# Fitting a minibinder to the MPN domain of Reut_A2732

How should a binder cover a surface where nonpolar side chains lie among arginines and aspartates? Burying hydrocarbon is generally favorable, but taking water away from a charge has a cost. This site on the MPN domain of the UPF0758 protein Reut_A2732, from Cupriavidus pinatubonensis, poses that problem for a helical minibinder of 65 residues.

Target sequence: GLDSPAAVRSYLRLTLAPLAQEVFVCLFLDTRNRMIASEELFRGTLNQTAVYPREVARRALAHNAASVIVAHNHPSGCCTPSQSDLQMTRMLARALDLIDVRLLDHFVVAGTHVHSFAEHGEL

Starting binder: MTEADRAVYEEAFRLLKGELSKFFPDEKGDEAREFFGLVRARFNRLPIRQARRQLRLERAVAAAN

Backbone model:
């Protein structure tokens, strides 16, 4: 199972790095930080709309998740988050906090590189 | 569960829904109804102490707005 930060990074890198389109995935975790589900929620050009926070929150509630890790890829090869990525992540974290779900991290995968929002103080 | 406890859950949820609606300003259809149904169901399963804490937090947010 995915039971460590290194295992999560490896899983995300292996599954997202080869994709030709941008994909947004969510890992839903229980109170013991065990992954209970992994879902691809969006594919294609990612937009800064309330749809992302709503859908992530809806799925987190459906899984009865305690926390969520989110990730997406940049096919361009640059793992630097865009301003849109930063703003969407802030909105998402706020929406999840309202329903008592913790956003643990947001990862951006580009080739062999994995950028963590948490490590960069960007949550 | 007492009537006073039920009032705590009801009022806390009403305020919480108000805050969450900021993320769905134009959503009034089936998607919004399903979402808030899920939120209500999860919130109603919280122990009363957690519901009371949530009510205090939501009142503070509402008063600041």

All structures, and all verdicts on whether a mutation strengthens, weakens or maintains binding, come from computation rather than experiment. Each round mutates the running best, which is initially the starting binder.

## Round 1: Glu27Asp/Leu38Ile

Binder loop residue Glu27 forms a salt bridge with target Arg54, and Leu38 in helix 2 rests against target Leu61. What happens when each becomes a close chemical relative?

Result: The pair underperforms in silico and is dropped. The variant cannot be placed reliably on the target, so contacts offer no explanation.

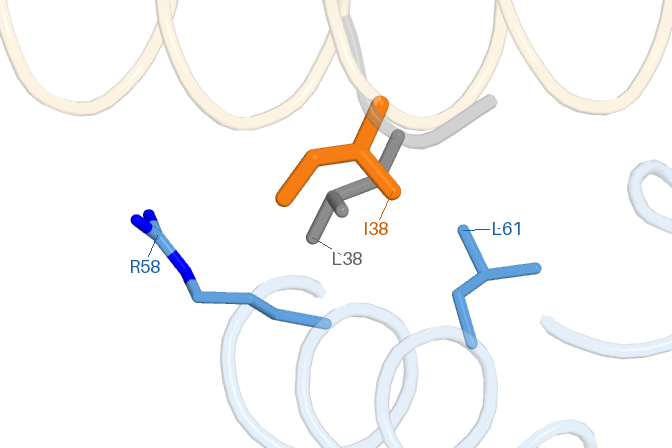
Leu38Ile near target Arg58 and Leu61, with the old side chain gray, the new one orange and target residues blue. Throughout, dashed lines are the polar contacts of just the one model drawn; the discussion ignores those that don't recur across predictions.

## Round 2: Glu27Leu

What if binder Glu27 gives up its charge, and with it the salt bridge to target Arg54?

Result: Leucine is predicted to be advantageous and enters the running best. It lies against Arg54, while binder Arg42 gains hydrogen bonds to the backbone of target Ile99 and Asp100. The hydrocarbon stretch of Arg54 may favor a nonpolar neighbor here.

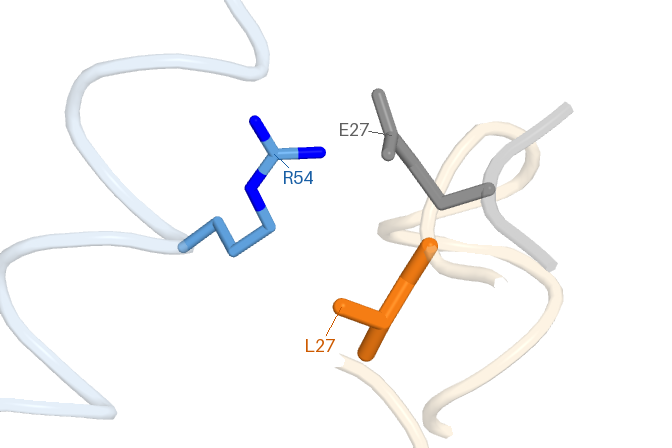
Glu27Leu beside target Arg54.

## Round 3: Glu19Val

Glu19, in binder helix 1, contacts target Leu98. How does a small nonpolar side chain compare?

Result: Valine is predicted to be tolerated, and the running best is unchanged. The Leu98 contact persists, suggesting that it does not depend on glutamate's charge.

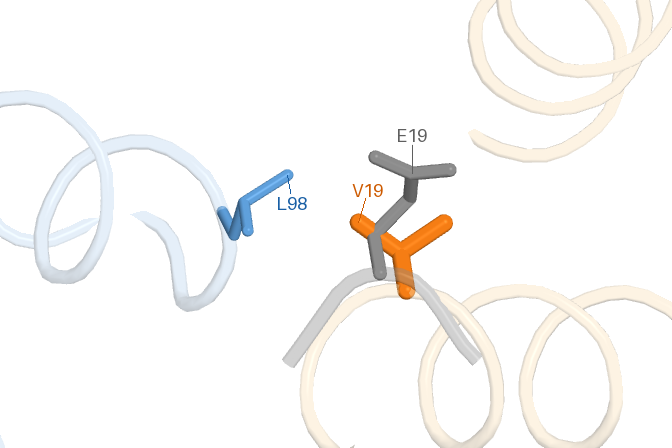
Glu19Val beside target Leu98.

## Round 4: Phe23Ile/Leu57Lys

Binder Phe23 in helix 1 covers target Met91, Arg94, Ala95 and Leu98, whereas Leu57 in binder helix 3 has no consistent partner. What comes of shrinking one and charging the other?

Result: The variant outperforms the running best in silico and replaces it. Ile23 keeps those contacts except Leu98, Lys57 forms a salt bridge with target Asp97, and binder Glu19 pairs with target Arg94. The new charge pairs or a better fit may be responsible, but neither mutation is isolated.

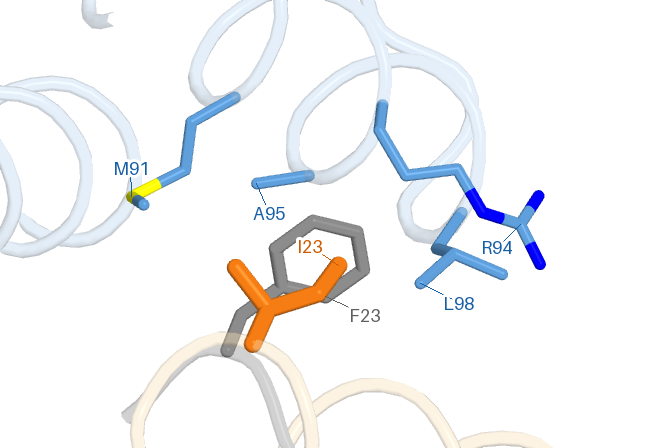
Phe23Ile among target Met91, Arg94, Ala95 and Leu98.

## Round 5: Leu27Asp/Glu31Arg

Target Arg54 touches binder Leu27 and forms a salt bridge with Glu31 of binder helix 2. How does it respond to rearranged charges?

Result: This combination is predicted to be severely damaging and is discarded. Asp27 makes a salt bridge to Arg54, but Arg31 only grazes target Arg54 and Glu55. The new bridge probably cannot make up for losing both the nonpolar cover and the original acidic partner.

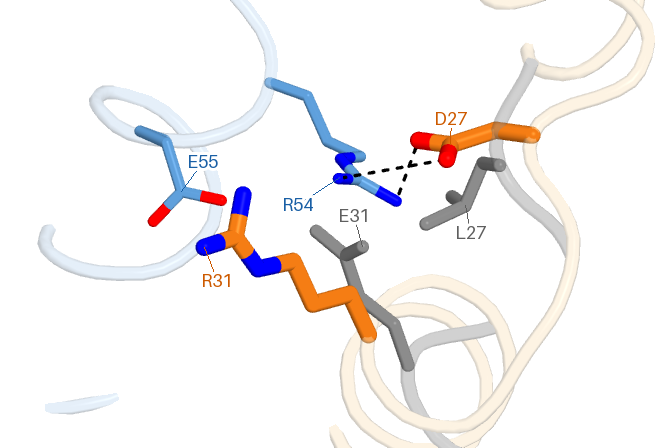
Leu27Asp/Glu31Arg near target Arg54 and Glu55.

## Round 6: Ile23Tyr/Asp26Glu

Binder Ile23 meets target Met91, Arg94 and Ala95, while Asp26 in the binder loop scarcely reaches target Arg54. What do larger side chains do?

Result: They underperform in silico and are not kept. Tyr23 adds target Leu98 and Glu26 bridges to Arg54, but binder Glu19 loses its bridge to Arg94, and binder Glu31 sits near the like-charged target Glu55. These costs may outweigh the gains.

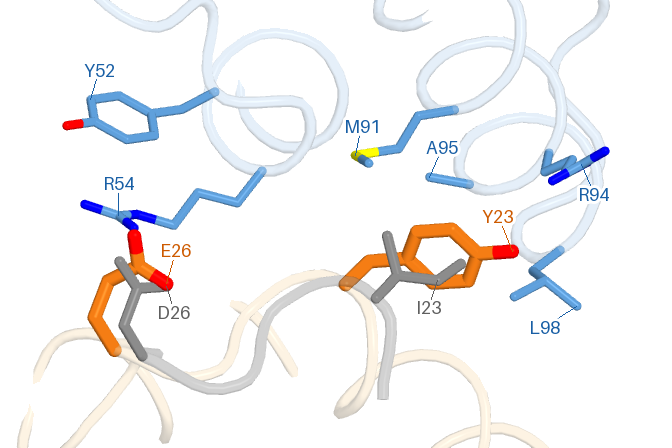
Ile23Tyr/Asp26Glu with target Arg54, Met91, Arg94, Ala95 and Leu98.

## Round 7: Leu38Val

Binder Leu38 leans on target Leu61. How does valine, one carbon smaller, fare?

Result: The mutation is predicted to be highly damaging, so leucine stays. Val38 still touches Leu61, but hydrogen bonds vanish between binder Arg42 and the target Asp100 backbone, and between binder Arg45 and target Asn64. Valine's shorter reach and lower helix propensity may alter how helix 2 sits.

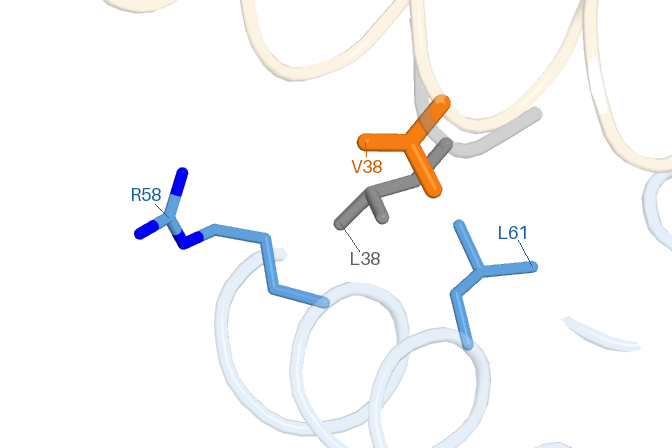
Leu38Val near target Arg58 and Leu61.

## Round 8: Leu20Val/Leu38Ala

Binder Leu20 in helix 1 contacts target Ala95 and Leu98, and binder Leu38 contacts target Leu61. What follows from trimming both?

Result: The variant underperforms badly in silico and is set aside. No dependable binding arrangement emerges. Lost nonpolar bulk is a plausible cause, though each mutation's share is unknown.

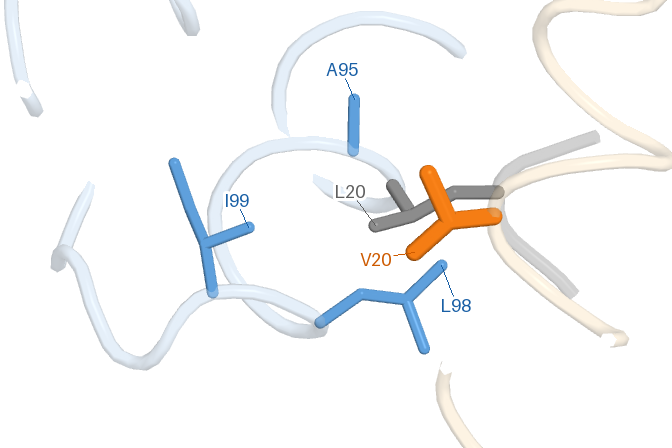
Leu20Val near target Ala95, Leu98 and Ile99.

## Round 9: Leu20Met/Phe24Leu

Binder loop residue Phe24 lies against target Pro53, Arg54 and Ala95, near where binder Leu20 meets target Ala95 and Leu98. Do other nonpolar shapes change the outcome?

Result: The exchange is predicted to be damaging and is dropped. Met20 keeps its partners, but Leu24 misses Ala95, and the hydrogen bonds lost in round 7 disappear again. An aromatic ring may span this gap better.

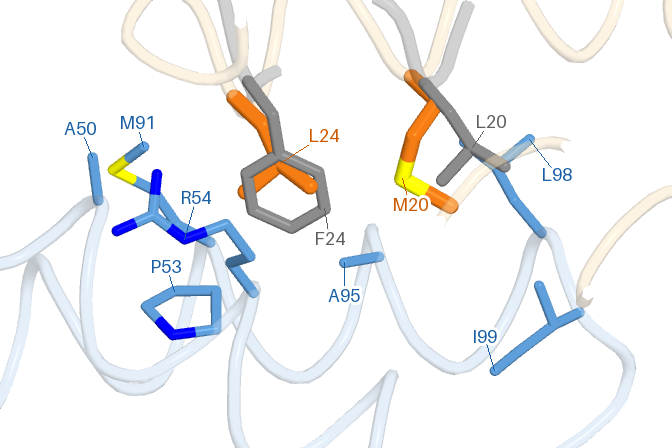
Leu20Met/Phe24Leu with target Pro53, Arg54, Ala95 and Leu98.

## Round 10: Leu27Met

Binder Leu27 sits against target Arg54. How does the more flexible methionine compare?

Result: The two perform about equally in silico, and leucine is retained. Met27 also contacts Arg54, so nonpolar character seems to matter more here than exact shape.

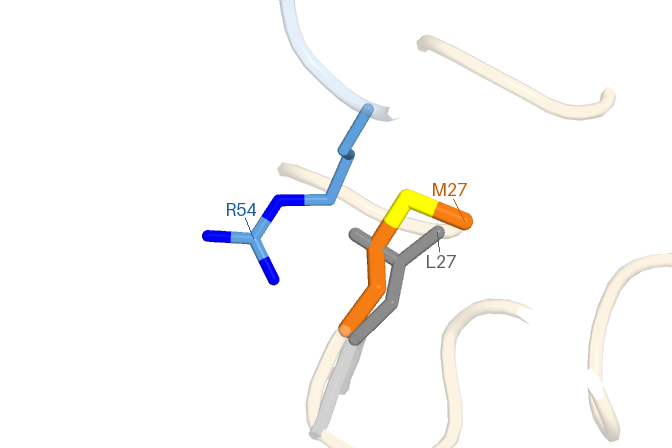
Leu27Met beside target Arg54.

## Round 11: Phe24Asp/Glu31Gln

Binder Phe24 covers target Pro53, Arg54 and Ala95, and binder Glu31 pairs with that same arginine. What if the ring becomes an acid and the acid an amide?

Result: These mutations are predicted to be very damaging and are discarded. The modelled complex is too uncertain to assign contacts, but removing both the ring and the Glu31 charge likely undermines the fit around Arg54.

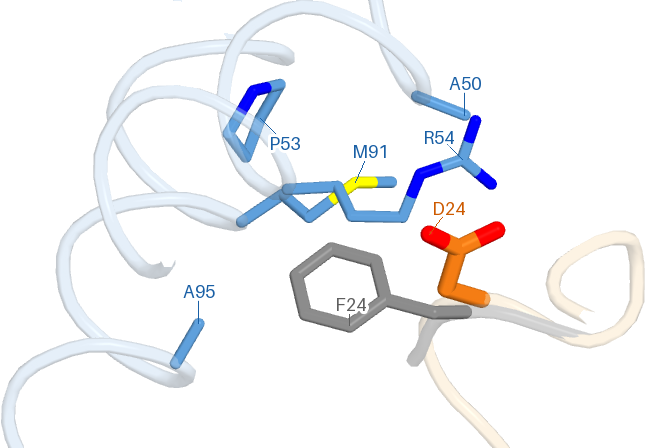
Phe24Asp, laid onto the earlier design's pose, near target Pro53, Arg54 and Ala95.

## Round 12: Leu46Phe/Glu58Val

Binder loop residue Leu46 only brushes target Asp100, and Glu58 in binder helix 3 just skims target Leu98. What do a ring and a valine do there?

Result: The variant outperforms the running best by a wide margin in silico and takes its place. Phe46 settles against Asp100, while Val58 remains marginal. Binder Gln50 gains a hydrogen bond to Asp100, and binder Gln54 bonds to the backbone of target Asp97 and Leu98. Together the mutations may seat helix 3 better against this acidic patch.

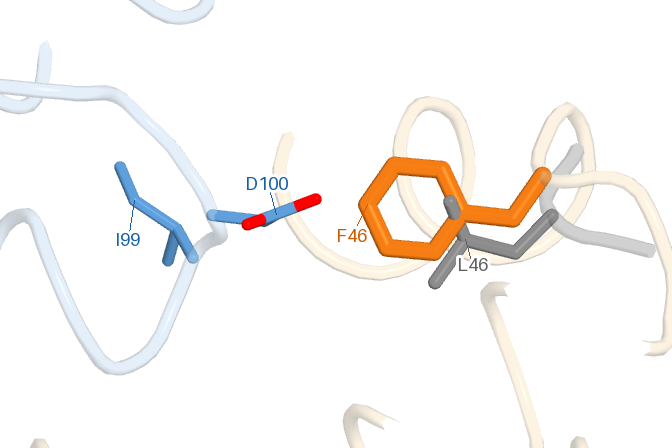
Leu46Phe beside target Ile99 and Asp100.

## Round 13: Phe35Glu/Arg45Gln

In binder helix 2, Phe35 covers target Ala57, Arg58 and Leu61, and Arg45 hydrogen-bonds to target Asn64. How do an acid and an amide serve?

Result: They underperform sharply in silico and are not kept. Glu35 retains only Arg58, and Gln45 hardly reaches Asn64. Lost nonpolar cover and the lost hydrogen bond could both contribute.

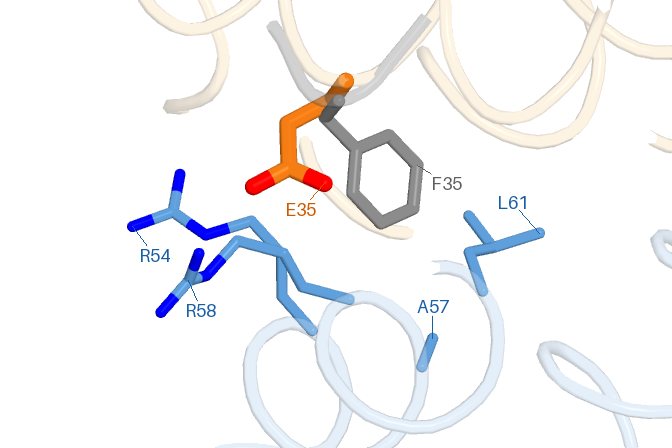
Phe35Glu among target Arg54, Ala57, Arg58 and Leu61.

## Round 14: Ile23Gln/Phe24Pro

Binder Ile23 and Phe24 together contact target Pro53, Arg54, Met91, Arg94 and Ala95. What is the effect of a polar side chain followed by proline?

Result: The pair is predicted to be strongly damaging and is dropped. Gln23 hydrogen-bonds with Arg54, but Pro24 makes only glancing contact, and binder Glu31 loses its salt bridge. The loop appears to rearrange, with backbone hydrogen bonds a poor substitute for nonpolar packing.

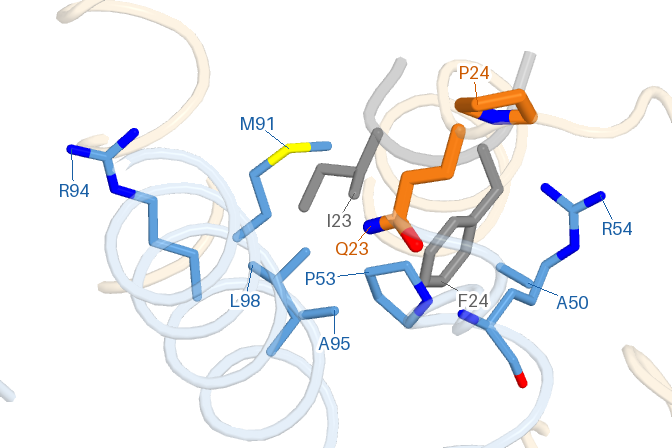
Ile23Gln/Phe24Pro with target Pro53, Arg54, Met91, Arg94 and Ala95.

## Round 15: Phe24Trp/Val39Gln

Binder Phe24 touches target Pro53, Arg54 and Ala95, while Val39 in binder helix 2 touches target Ile99. What happens when both grow?

Result: The variant underperforms in silico, leaving the running best in place. Trp24 keeps the ring's partners and Gln39 adds target Leu61, but binder Leu20 and Ile23 lose target Ala95, and Ile23 also loses target Met91. The extra bulk may push helix 1 away.

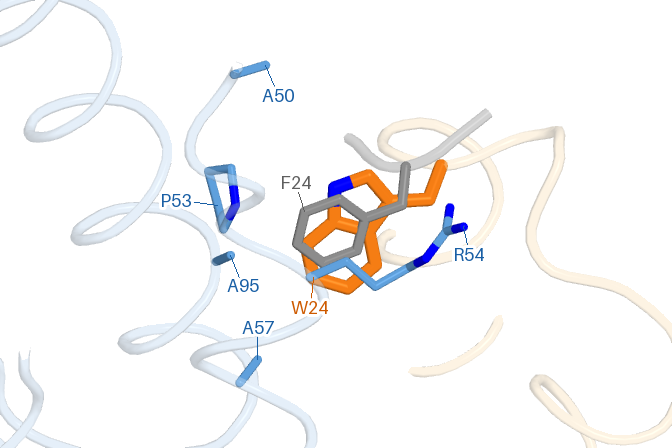
Phe24Trp near target Pro53, Arg54, Ala57 and Ala95.

## Round 16: Glu19Gln/Gln54Phe

Binder Glu19 touches target Leu98. Gln54, in binder helix 3, rests on target Asp100 and hydrogen-bonds to the backbone of target Asp97 and Leu98. How do less polar replacements fare?

Result: The change is predicted to be damaging and is not adopted. Both new residues contact Leu98, but a phenyl ring cannot make glutamine's hydrogen bonds. That loss is the likelier cause, since position 19 accepts valine in round 3.

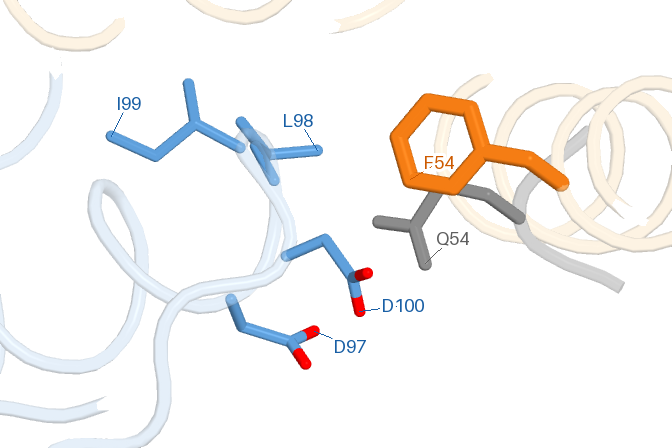
Gln54Phe near target Asp97, Leu98, Ile99 and Asp100.

## The overall best design

The round 12 design, carrying Phe23Ile/Glu27Leu/Leu46Phe/Leu57Lys/Glu58Val, far outperforms the start in silico, and its interface is predicted with confidence.

Final sequence: MTEADRAVYEEAFRLLKGELSKIFPDLKGDEAREFFGLVRARFNRFPIRQARRQLRKVRAVAAAN

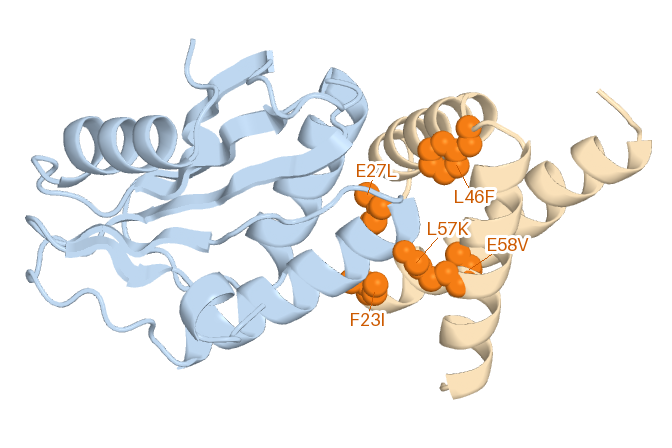
The final complex, with the target pale blue, the binder pale orange and side chains that differ from the start as orange spheres.

## What this target wants from a binder

The predictions favor a closely fitted nonpolar center. Binder Leu20 and Ile23 cover the target helix around Ala95, binder Phe24 reaches across to target Pro53, and binder Phe35 and Leu38 cover target Leu61. The case for leucine at 38 is the most direct, as the others rest on paired mutations. Around target Arg54, the favored arrangement is leucine or methionine at binder position 27 and glutamate at 31. Position 19 accepts glutamate or valine.

At the rim, the predictions favor polar partners: binder Arg42 and Gln54 for the target backbone, Arg45 for target Asn64, Gln50 for target Asp100, and Lys57 for target Asp97. Binder Phe46 and Val58 are favored as a pair.

Designs rank lower when they shorten Leu38, replace Phe24 or Phe35 with an acid, put proline or tryptophan at 24, remove the negative charge at 31, or give up the hydrogen bonds at 54. An added salt bridge does not by itself ensure better predicted binding.